The target, a bacterial XisI protein: MAGVKEYPDIIKRLLMEYANIPRAYGQIEMETIFDDAQQRYELLAVGWDGRRRVHGCVIHLDIKGEKVWLQHDSTDAKIAEQLVEMGISKDRLVLGFQPEHVRPDTGFAVN

The starting design, a 68-residue minibinder: RRKRVYFFEQLVSEELKELKKLLEKNGEKELAKELDEIFEKAEEDKSARQSPAFQKIKEKIRELLEKQ

Backbone model:
């Protein structure tokens, strides 16, 4: 089980894993933004599919106190479960994209 | 870890075709049609990708991808 000091490294490794997945189609860059001072970590998709603009947040993770908040997940993967596999216990991981009243039923932390 | 991942809110046209084909192959022609309609509407209104209809489609796609 990882401690809070290890969370930034775990988060960066996970986001880099997804950033490094090649996009077979379109002209899309996967950009990471890592702000250790603010404890905010994001992966964005930026580019074009022909004339269509492709821009948005793919994954957004924050560290708040001793917990990791998954604020957004647009992937077909199980990001929360992967964070647990990497060492962030379920009672330290909040599904921030869900309303607070839903969270007790998820098996993850409420806040 | 899989080498192919779909990013549902940043799909490109070829990925959409792959997901529609996956749905059709598994008897979900109506969901494939709805996915196509959502993608077209998202050109005008990005909130179309956050609709309850799209959530249902995403969950079905996740289930089908897990079976592979």
């Amino acid at each position: 089980m990882a401690g809070v000091k290890e969370y930034p490294d775990i988060i960066k490794r996970l986001l880099m894993e997804y950033a490094n997945i090649p996009r077979a189609y379109g002209q899309i860059e996967m950009e990471t933004i890592f702000d250790d001072a603010q404890q905010r970590y994001e992966l964005l998709a930026v580019g074009w599919d022909g004339r269509r603009r492709v821009h948005g947040c793919v994954i957004h993770l924050d560290i708040k106190g001793e917990k990791v908040w998954l604020q957004h997940d647009s992937t077909d993967a199980k990001i929360a479960e992967q964070l647990v596999e990497m060492g962030i216990s379920k009672d330290r991981l909040v599904l921030g994209f869900q309303p607070e009243h839903v969270r007790p039923d998820t098996g993850f932390a409420v806040n | 870890r899989r080498k192919r991942v779909y990013f549902f809110e940043q799909l490109v046209s070829e990925e959409l075709k792959e997901l529609k084909k996956l749905l059709e192959k598994n008897g979900e022609k109506e969901l494939a049609k709805e996915l196509d309609e959502i993608f077209e509407k998202a050109e005008e209104d990005k909130s179309a990708r956050q609709s309850p209809a799209f959530q249902k489609i995403k969950e079905k796609i996740r289930e089908l991808l897990e079976k592979q």

The site on XisI spanned several strands and neighbouring loops. A binder loop ran along target Ser74 to Asp76 and across a nonpolar patch including Met30 and Val58, while the binder's helices met target Arg23, Tyr25, Asp49, Arg52 and Lys78.

All structures and binding effects described here were computed, and none was measured in a laboratory. Each design was made from, and compared with, the best one so far, called the template.

## Design 1: V12N

Binder Val12, just before the first helix, rested against target Tyr25, Ile28 and Asp49. With asparagine in its place, the design was predicted to bind worse and was set aside. The complex could not be modelled reliably, so the new contacts were unknown. Asparagine may have lacked the compact, branched shape that suited this spot.

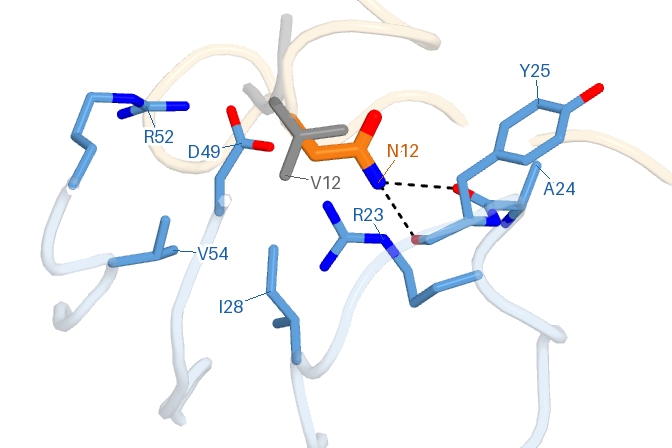
V12N near target Tyr25, Ile28 and Asp49, with the old side chain in gray, the new one in orange and target residues in blue. Throughout, dashed lines are the polar contacts of just the one model drawn; some don't hold up in repeat predictions, and the text doesn't count them.

## Design 2: V12T/L16A

The same valine became threonine, while binder Leu16, a first-helix residue with no lasting target contact, became alanine. Predicted binding improved, and this design became the template.

Thr12 stayed against target Tyr25 and Asp49 but left Ile28, and binder Glu15 and Glu18 gained packing against Tyr25. Threonine preserves valine's branching while adding a hydroxyl, which may have suited these partly polar surroundings. Neither substitution was tested alone, however, so the credit could not be assigned.

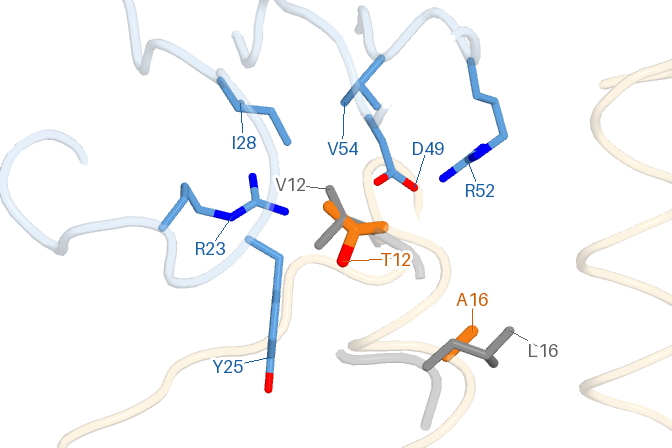
V12T/L16A, shown with target Tyr25, Ile28 and Asp49.

## Design 3: Q10W/T12N

Binder Gln10 lay against target Ala45, Val54 and Val58, and hydrogen-bonded to Arg23, Ser74 and the backbone of Cys57. It became tryptophan, and binder Thr12, beside target Tyr25 and Asp49, became asparagine. The pair was predicted to be very harmful and was dropped.

No dependable binding arrangement emerged. The large indole may not have fitted where glutamine had sat, but asparagine at position 12 had already been unfavorable alone, so either change could have contributed.

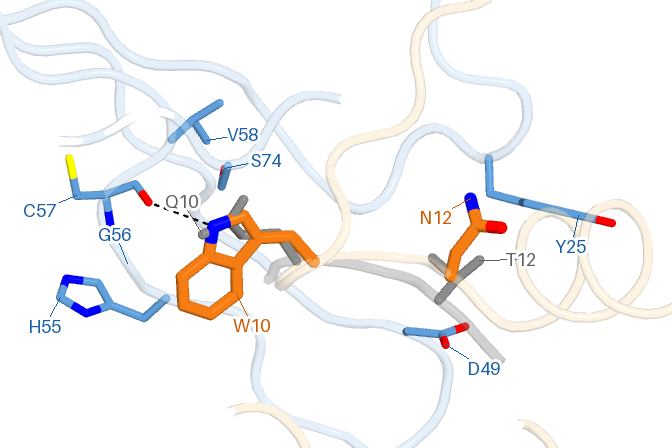
Q10W/T12N among target Tyr25, Asp49, Cys57, Val58 and Ser74.

## Design 4: F7D

Aspartate replaced Phe7, a binder loop residue in contact with target Arg23, Met30, Val58 and Thr75. Predicted binding was essentially unchanged, and the template kept phenylalanine.

Of those partners Asp7 retained only Val58, adding a hydrogen bond to target Ser74. Binder Gln10 lost some contacts, while binder Arg2 settled against target Tyr18, Ile21 and Ala77. These gains may have offset the loss of the ring.

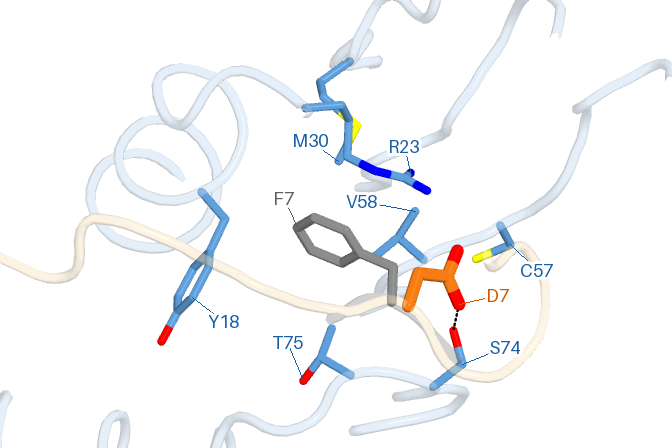
F7D beside target Arg23, Met30, Val58 and Ser74.

## Design 5: R62W

In the binder's fourth helix, Arg62 hydrogen-bonded to the backbone of target Thr75 and leaned on Asp76. Substituting tryptophan was expected to reduce affinity, so arginine stayed.

Trp62 touched target Asp76 and Lys78, but the hydrogen bond disappeared, as did the salt bridge from binder Glu66 to Lys78. A flexible, positive hydrogen-bond donor probably suited this acidic loop better than a bulky ring.

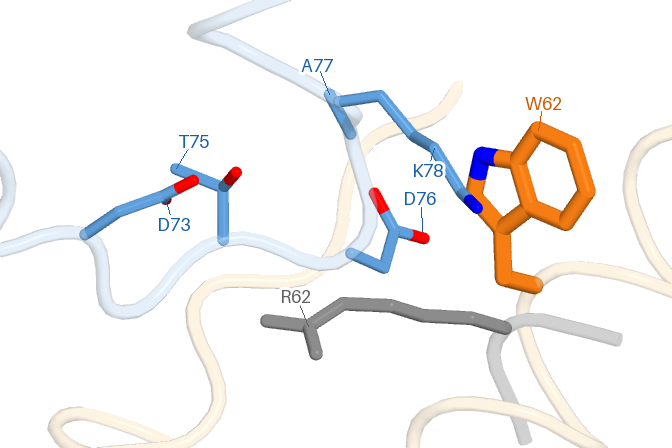
R62W next to target Thr75, Asp76 and Lys78.

## Design 6: E9F

Glu9 in the binder loop, which hydrogen-bonded to target His72 and touched Ser74, was changed to phenylalanine. Predicted binding was sharply reduced, and the change was discarded.

Phe9 contacted both residues and bonded to Ser74 through its backbone, but the hydrogen bond to His72 was gone. The position appeared to need a polar side chain, for which aromatic packing was a poor replacement.

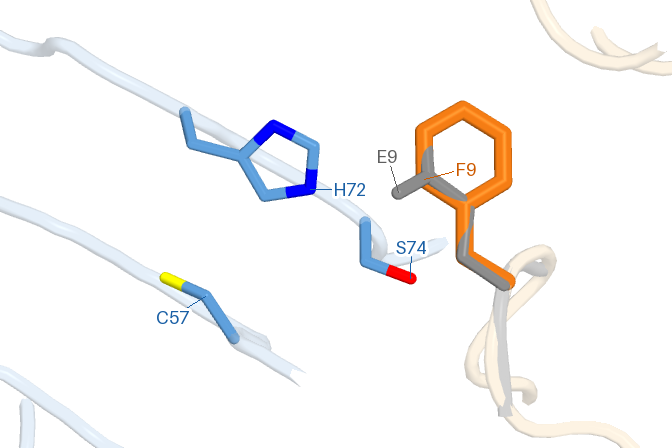
E9F with target Cys57, His72 and Ser74.

## Design 7: E9D

Binder Glu9, still paired with target His72 and Ser74, was next shortened to aspartate. This design was predicted to bind better and took over as the template.

Asp9 made the same contacts as glutamate, so these did not explain the gain. One possibility is that a charged group was more easily held in place on a shorter, less flexible side chain.

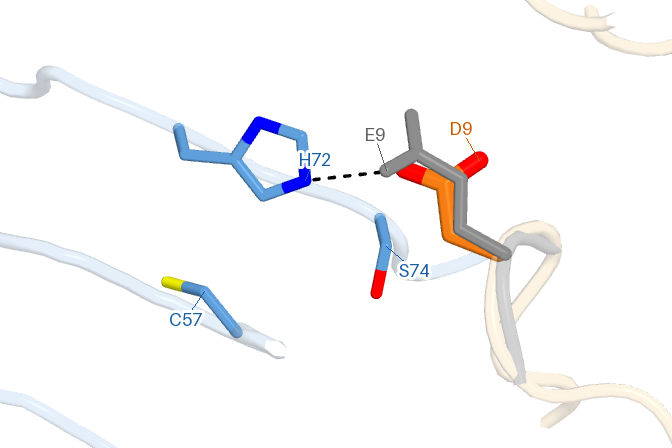
E9D with target Cys57, His72 and Ser74.

## Design 8: F7Y

This substitution added a hydroxyl to binder Phe7, the ring lying among target Arg23, Met30, Val58 and Thr75. It was expected to enhance affinity and was carried forward.

Tyr7 preserved those contacts and also reached target Leu43. Binder Arg2 and Arg4 gained contacts with target Ile21 and Ala24, respectively, and binder Gln10 traded its hydrogen bonds to target Cys57 and Ser74 for the backbone of His55. The longer side chain probably filled the patch more completely, although the loop's other adjustments may also have helped.

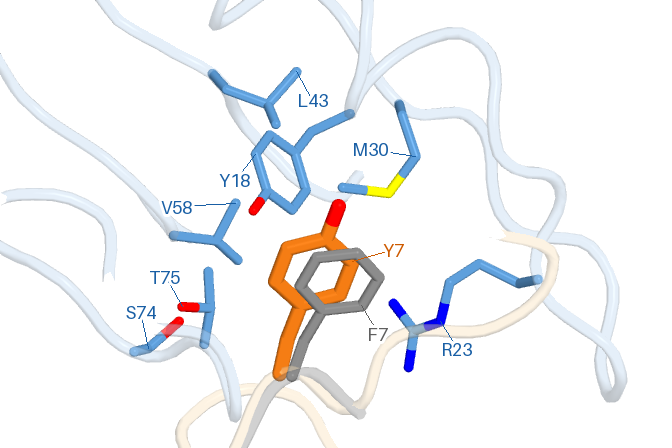
F7Y among target Arg23, Met30, Leu43, Val58 and Thr75.

## Design 9: R49Y

Binder Arg49, in the third helix, had no persistent contact with the target. Its replacement by tyrosine was predicted to be helpful and joined the template.

Tyr49 only grazed target Arg52, too little to account clearly for the result. Elsewhere, hydrogen bonds appeared from binder Asp9 to target Ser74 and from binder Ser13 to target Asp49. The benefit may have been indirect, or may have come from removing a positive charge near Arg52.

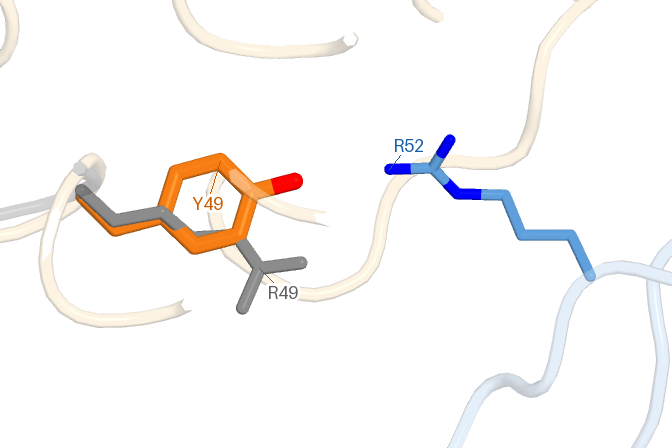
R49Y and target Arg52.

## Design 10: Y7H/Q50E

Histidine replaced binder Tyr7 on the patch around target Met30 and Leu43, and glutamate replaced binder Gln50, a third-helix residue without a steady target partner. The design was predicted to bind worse, leaving the template as it was.

His7 touched target Arg23, Met30 and Val58 but no longer Leu43 or Thr75, and Glu50 made no lasting contact. The smaller ring seemed the likelier cause, though this design could not separate the two substitutions.

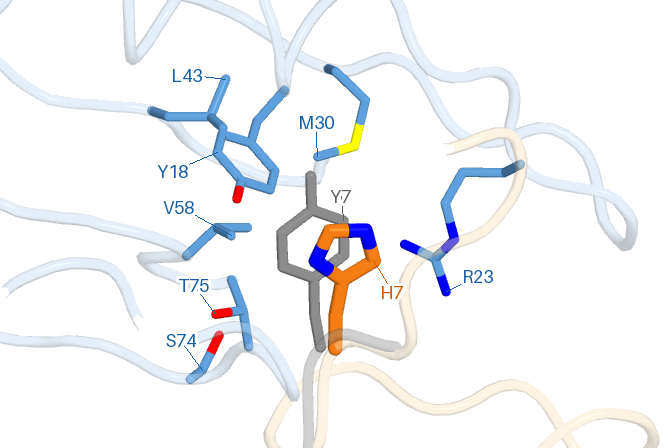
The Y7H substitution among target Arg23, Met30, Leu43 and Val58.

## Design 11: E15Y

From the binder's first helix, Glu15 formed a salt bridge with target Arg23 and rested on Tyr25. Tyrosine here reduced predicted binding and was not retained.

Tyr15 lay against both residues and hydrogen-bonded to the backbone of target Ala24. The salt bridge was lost, however, along with the bond from binder Gln10's backbone to Arg23. Pairing with the arginine's charge was apparently worth more than the new contacts.

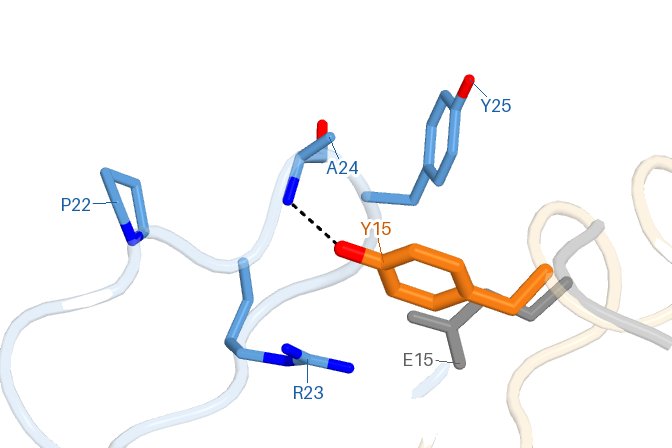
E15Y beside target Arg23, Ala24 and Tyr25.

## Design 12: Y6K/F39Q

Binder Tyr6, in the loop, touched target Asp76 and paired with it backbone to backbone. Binder Phe39, in the second helix, lay against target Arg52 and bonded to it through its own backbone. They became lysine and glutamine, respectively. The design was predicted to bind far worse, and neither change was kept.

Lys6 maintained the backbone pairing but formed no salt bridge with Asp76, while Gln39 lost steady contact with the target. The loss of either aromatic ring, or both, could have been responsible.

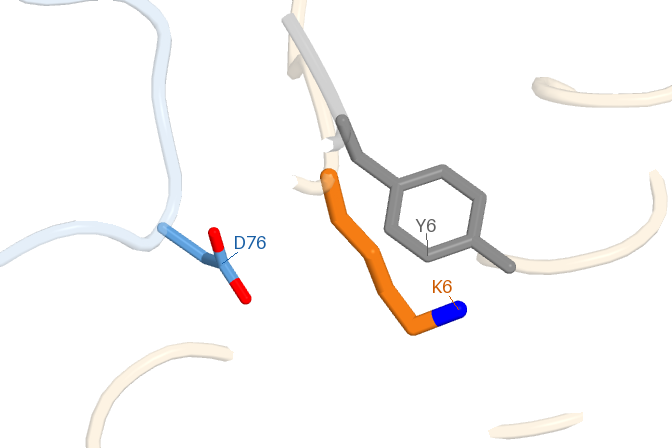
The Y6K substitution beside target Asp76.

## Design 13: Y7H

Binder Tyr7, which touched target Arg23, Met30, Leu43, Val58 and Thr75, was now changed to histidine alone. The substitution was predicted to be harmful, and tyrosine remained.

His7 held on to only Arg23 and Val58. Histidine was thus unfavorable even without Q50E, probably because it covered less of the patch than tyrosine did.

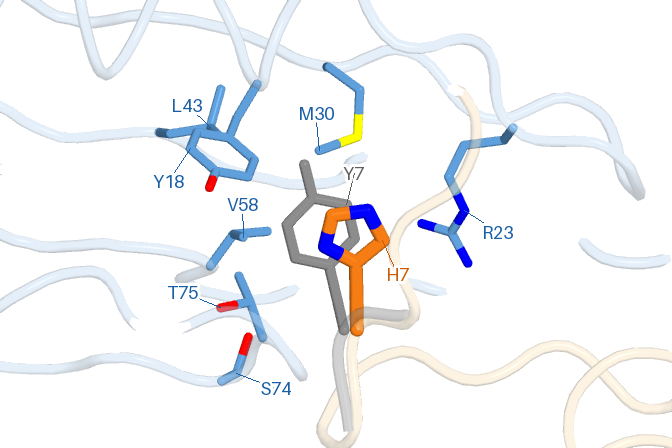
Y7H with target Arg23, Met30, Leu43, Val58 and Thr75.

## Design 14: D9Q

Glutamine replaced binder Asp9, which hydrogen-bonded to target His72 and Ser74. The change was predicted to be harmless but offered no clear gain, so the template kept aspartate.

Gln9 merely rested against Ser74, while binder Gln10 regained a hydrogen bond to that serine, perhaps in compensation. Neither the negative charge nor the His72 bond therefore seemed essential, suggesting that phenylalanine's earlier penalty owed more to its bulk or nonpolar character.

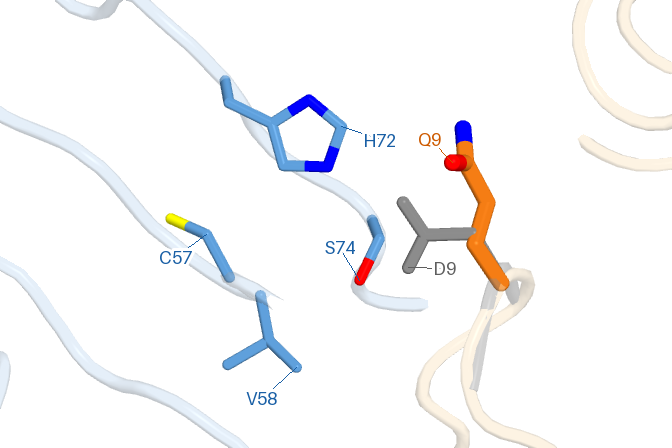
D9Q near target His72 and Ser74.

## Design 15: Q10P

Binder Gln10 contacted target Ala45, Gly56 and Val58, and hydrogen-bonded to Arg23 and the backbone of His55. Proline in its place was expected to reduce affinity greatly and was rejected.

Pro10 kept the backbone bond to Arg23 and touched target Val54 and Gly56, but lost Ala45, Val58 and His55. Its short ring has no amide to offer the target backbone and may also have constrained the loop unfavorably.

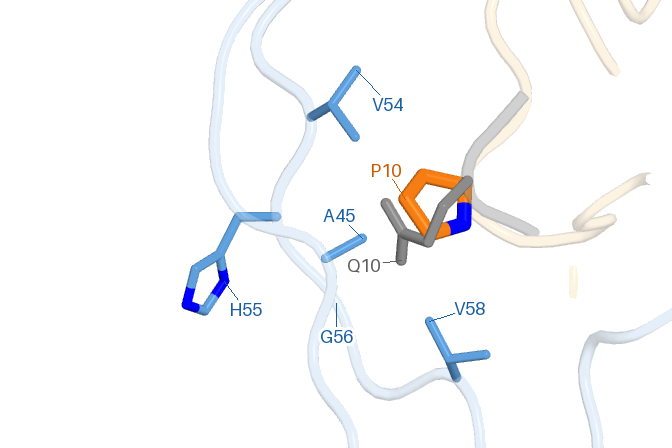
Q10P against target Ala45, Val54, His55, Gly56 and Val58.

## Design 16: Y6N

Binder Tyr6, the backbone partner of target Asp76, became asparagine. Predicted binding fell steeply, and the template stood.

Asn6 kept the pairing and even added hydrogen bonding to Asp76, so its own contacts did not explain the decline. Nearby, binder Val5 lost target Ile21, binder Asp9 lost its bond to target Ser74, and binder Gln10 switched partners. The tyrosine ring may have supported the loop's shape, which would also fit the result for Y6K/F39Q.

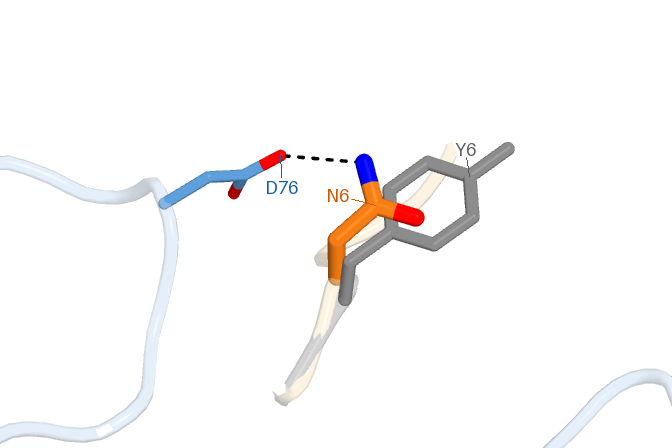
Y6N beside target Asp76.

## The final design

The best design was design 9, which carried F7Y/E9D/V12T/L16A/R49Y. It was predicted to bind far better than the starting design, and its interface was modelled with confidence.

Its sequence: RRKRVYYFDQLTSEEAKELKKLLEKNGEKELAKELDEIFEKAEEDKSAYQSPAFQKIKEKIRELLEKQ

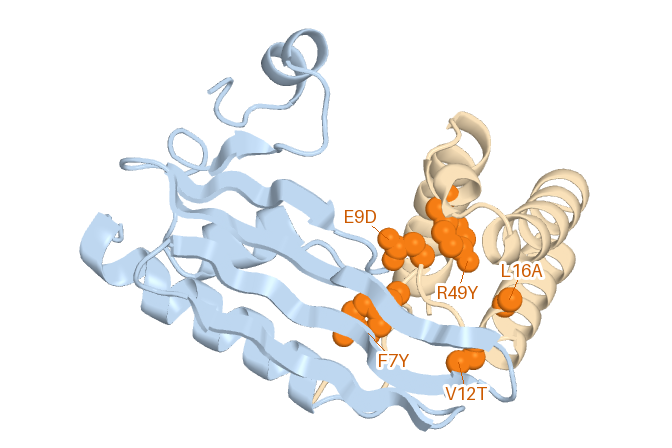
The whole final complex, with the target in pale blue, the binder in pale orange and side chains that differ from the start as orange spheres.

## What XisI wanted from a binder

The predictions favored an interface built on binder positions 6 to 12, with the backbones of Tyr6 and Phe8 paired to target Asp76 and Ser74. They preferred tyrosine at 6, tyrosine at 7 to reach target Met30 and Leu43, aspartate or glutamine at 9, glutamine at 10 to bond to the target backbone, and a small branched residue at 12 (threonine, tested together with Ala16).

Around that loop, the favored binder placed Glu15 against target Arg23 and Arg62 against the Thr75–Asp76 loop, and carried tyrosine at 49. Binder Phe39 and Glu43 met target Arg52, though neither was tested alone.

The predictions argued against asparagine at 6 or 12, histidine at 7, phenylalanine at 9, proline at 10, and the pairs Q10W/T12N and Y6K/F39Q. They also disfavored trading the charged side chains at 15 and 62 for aromatic rings, even when those rings made new contacts.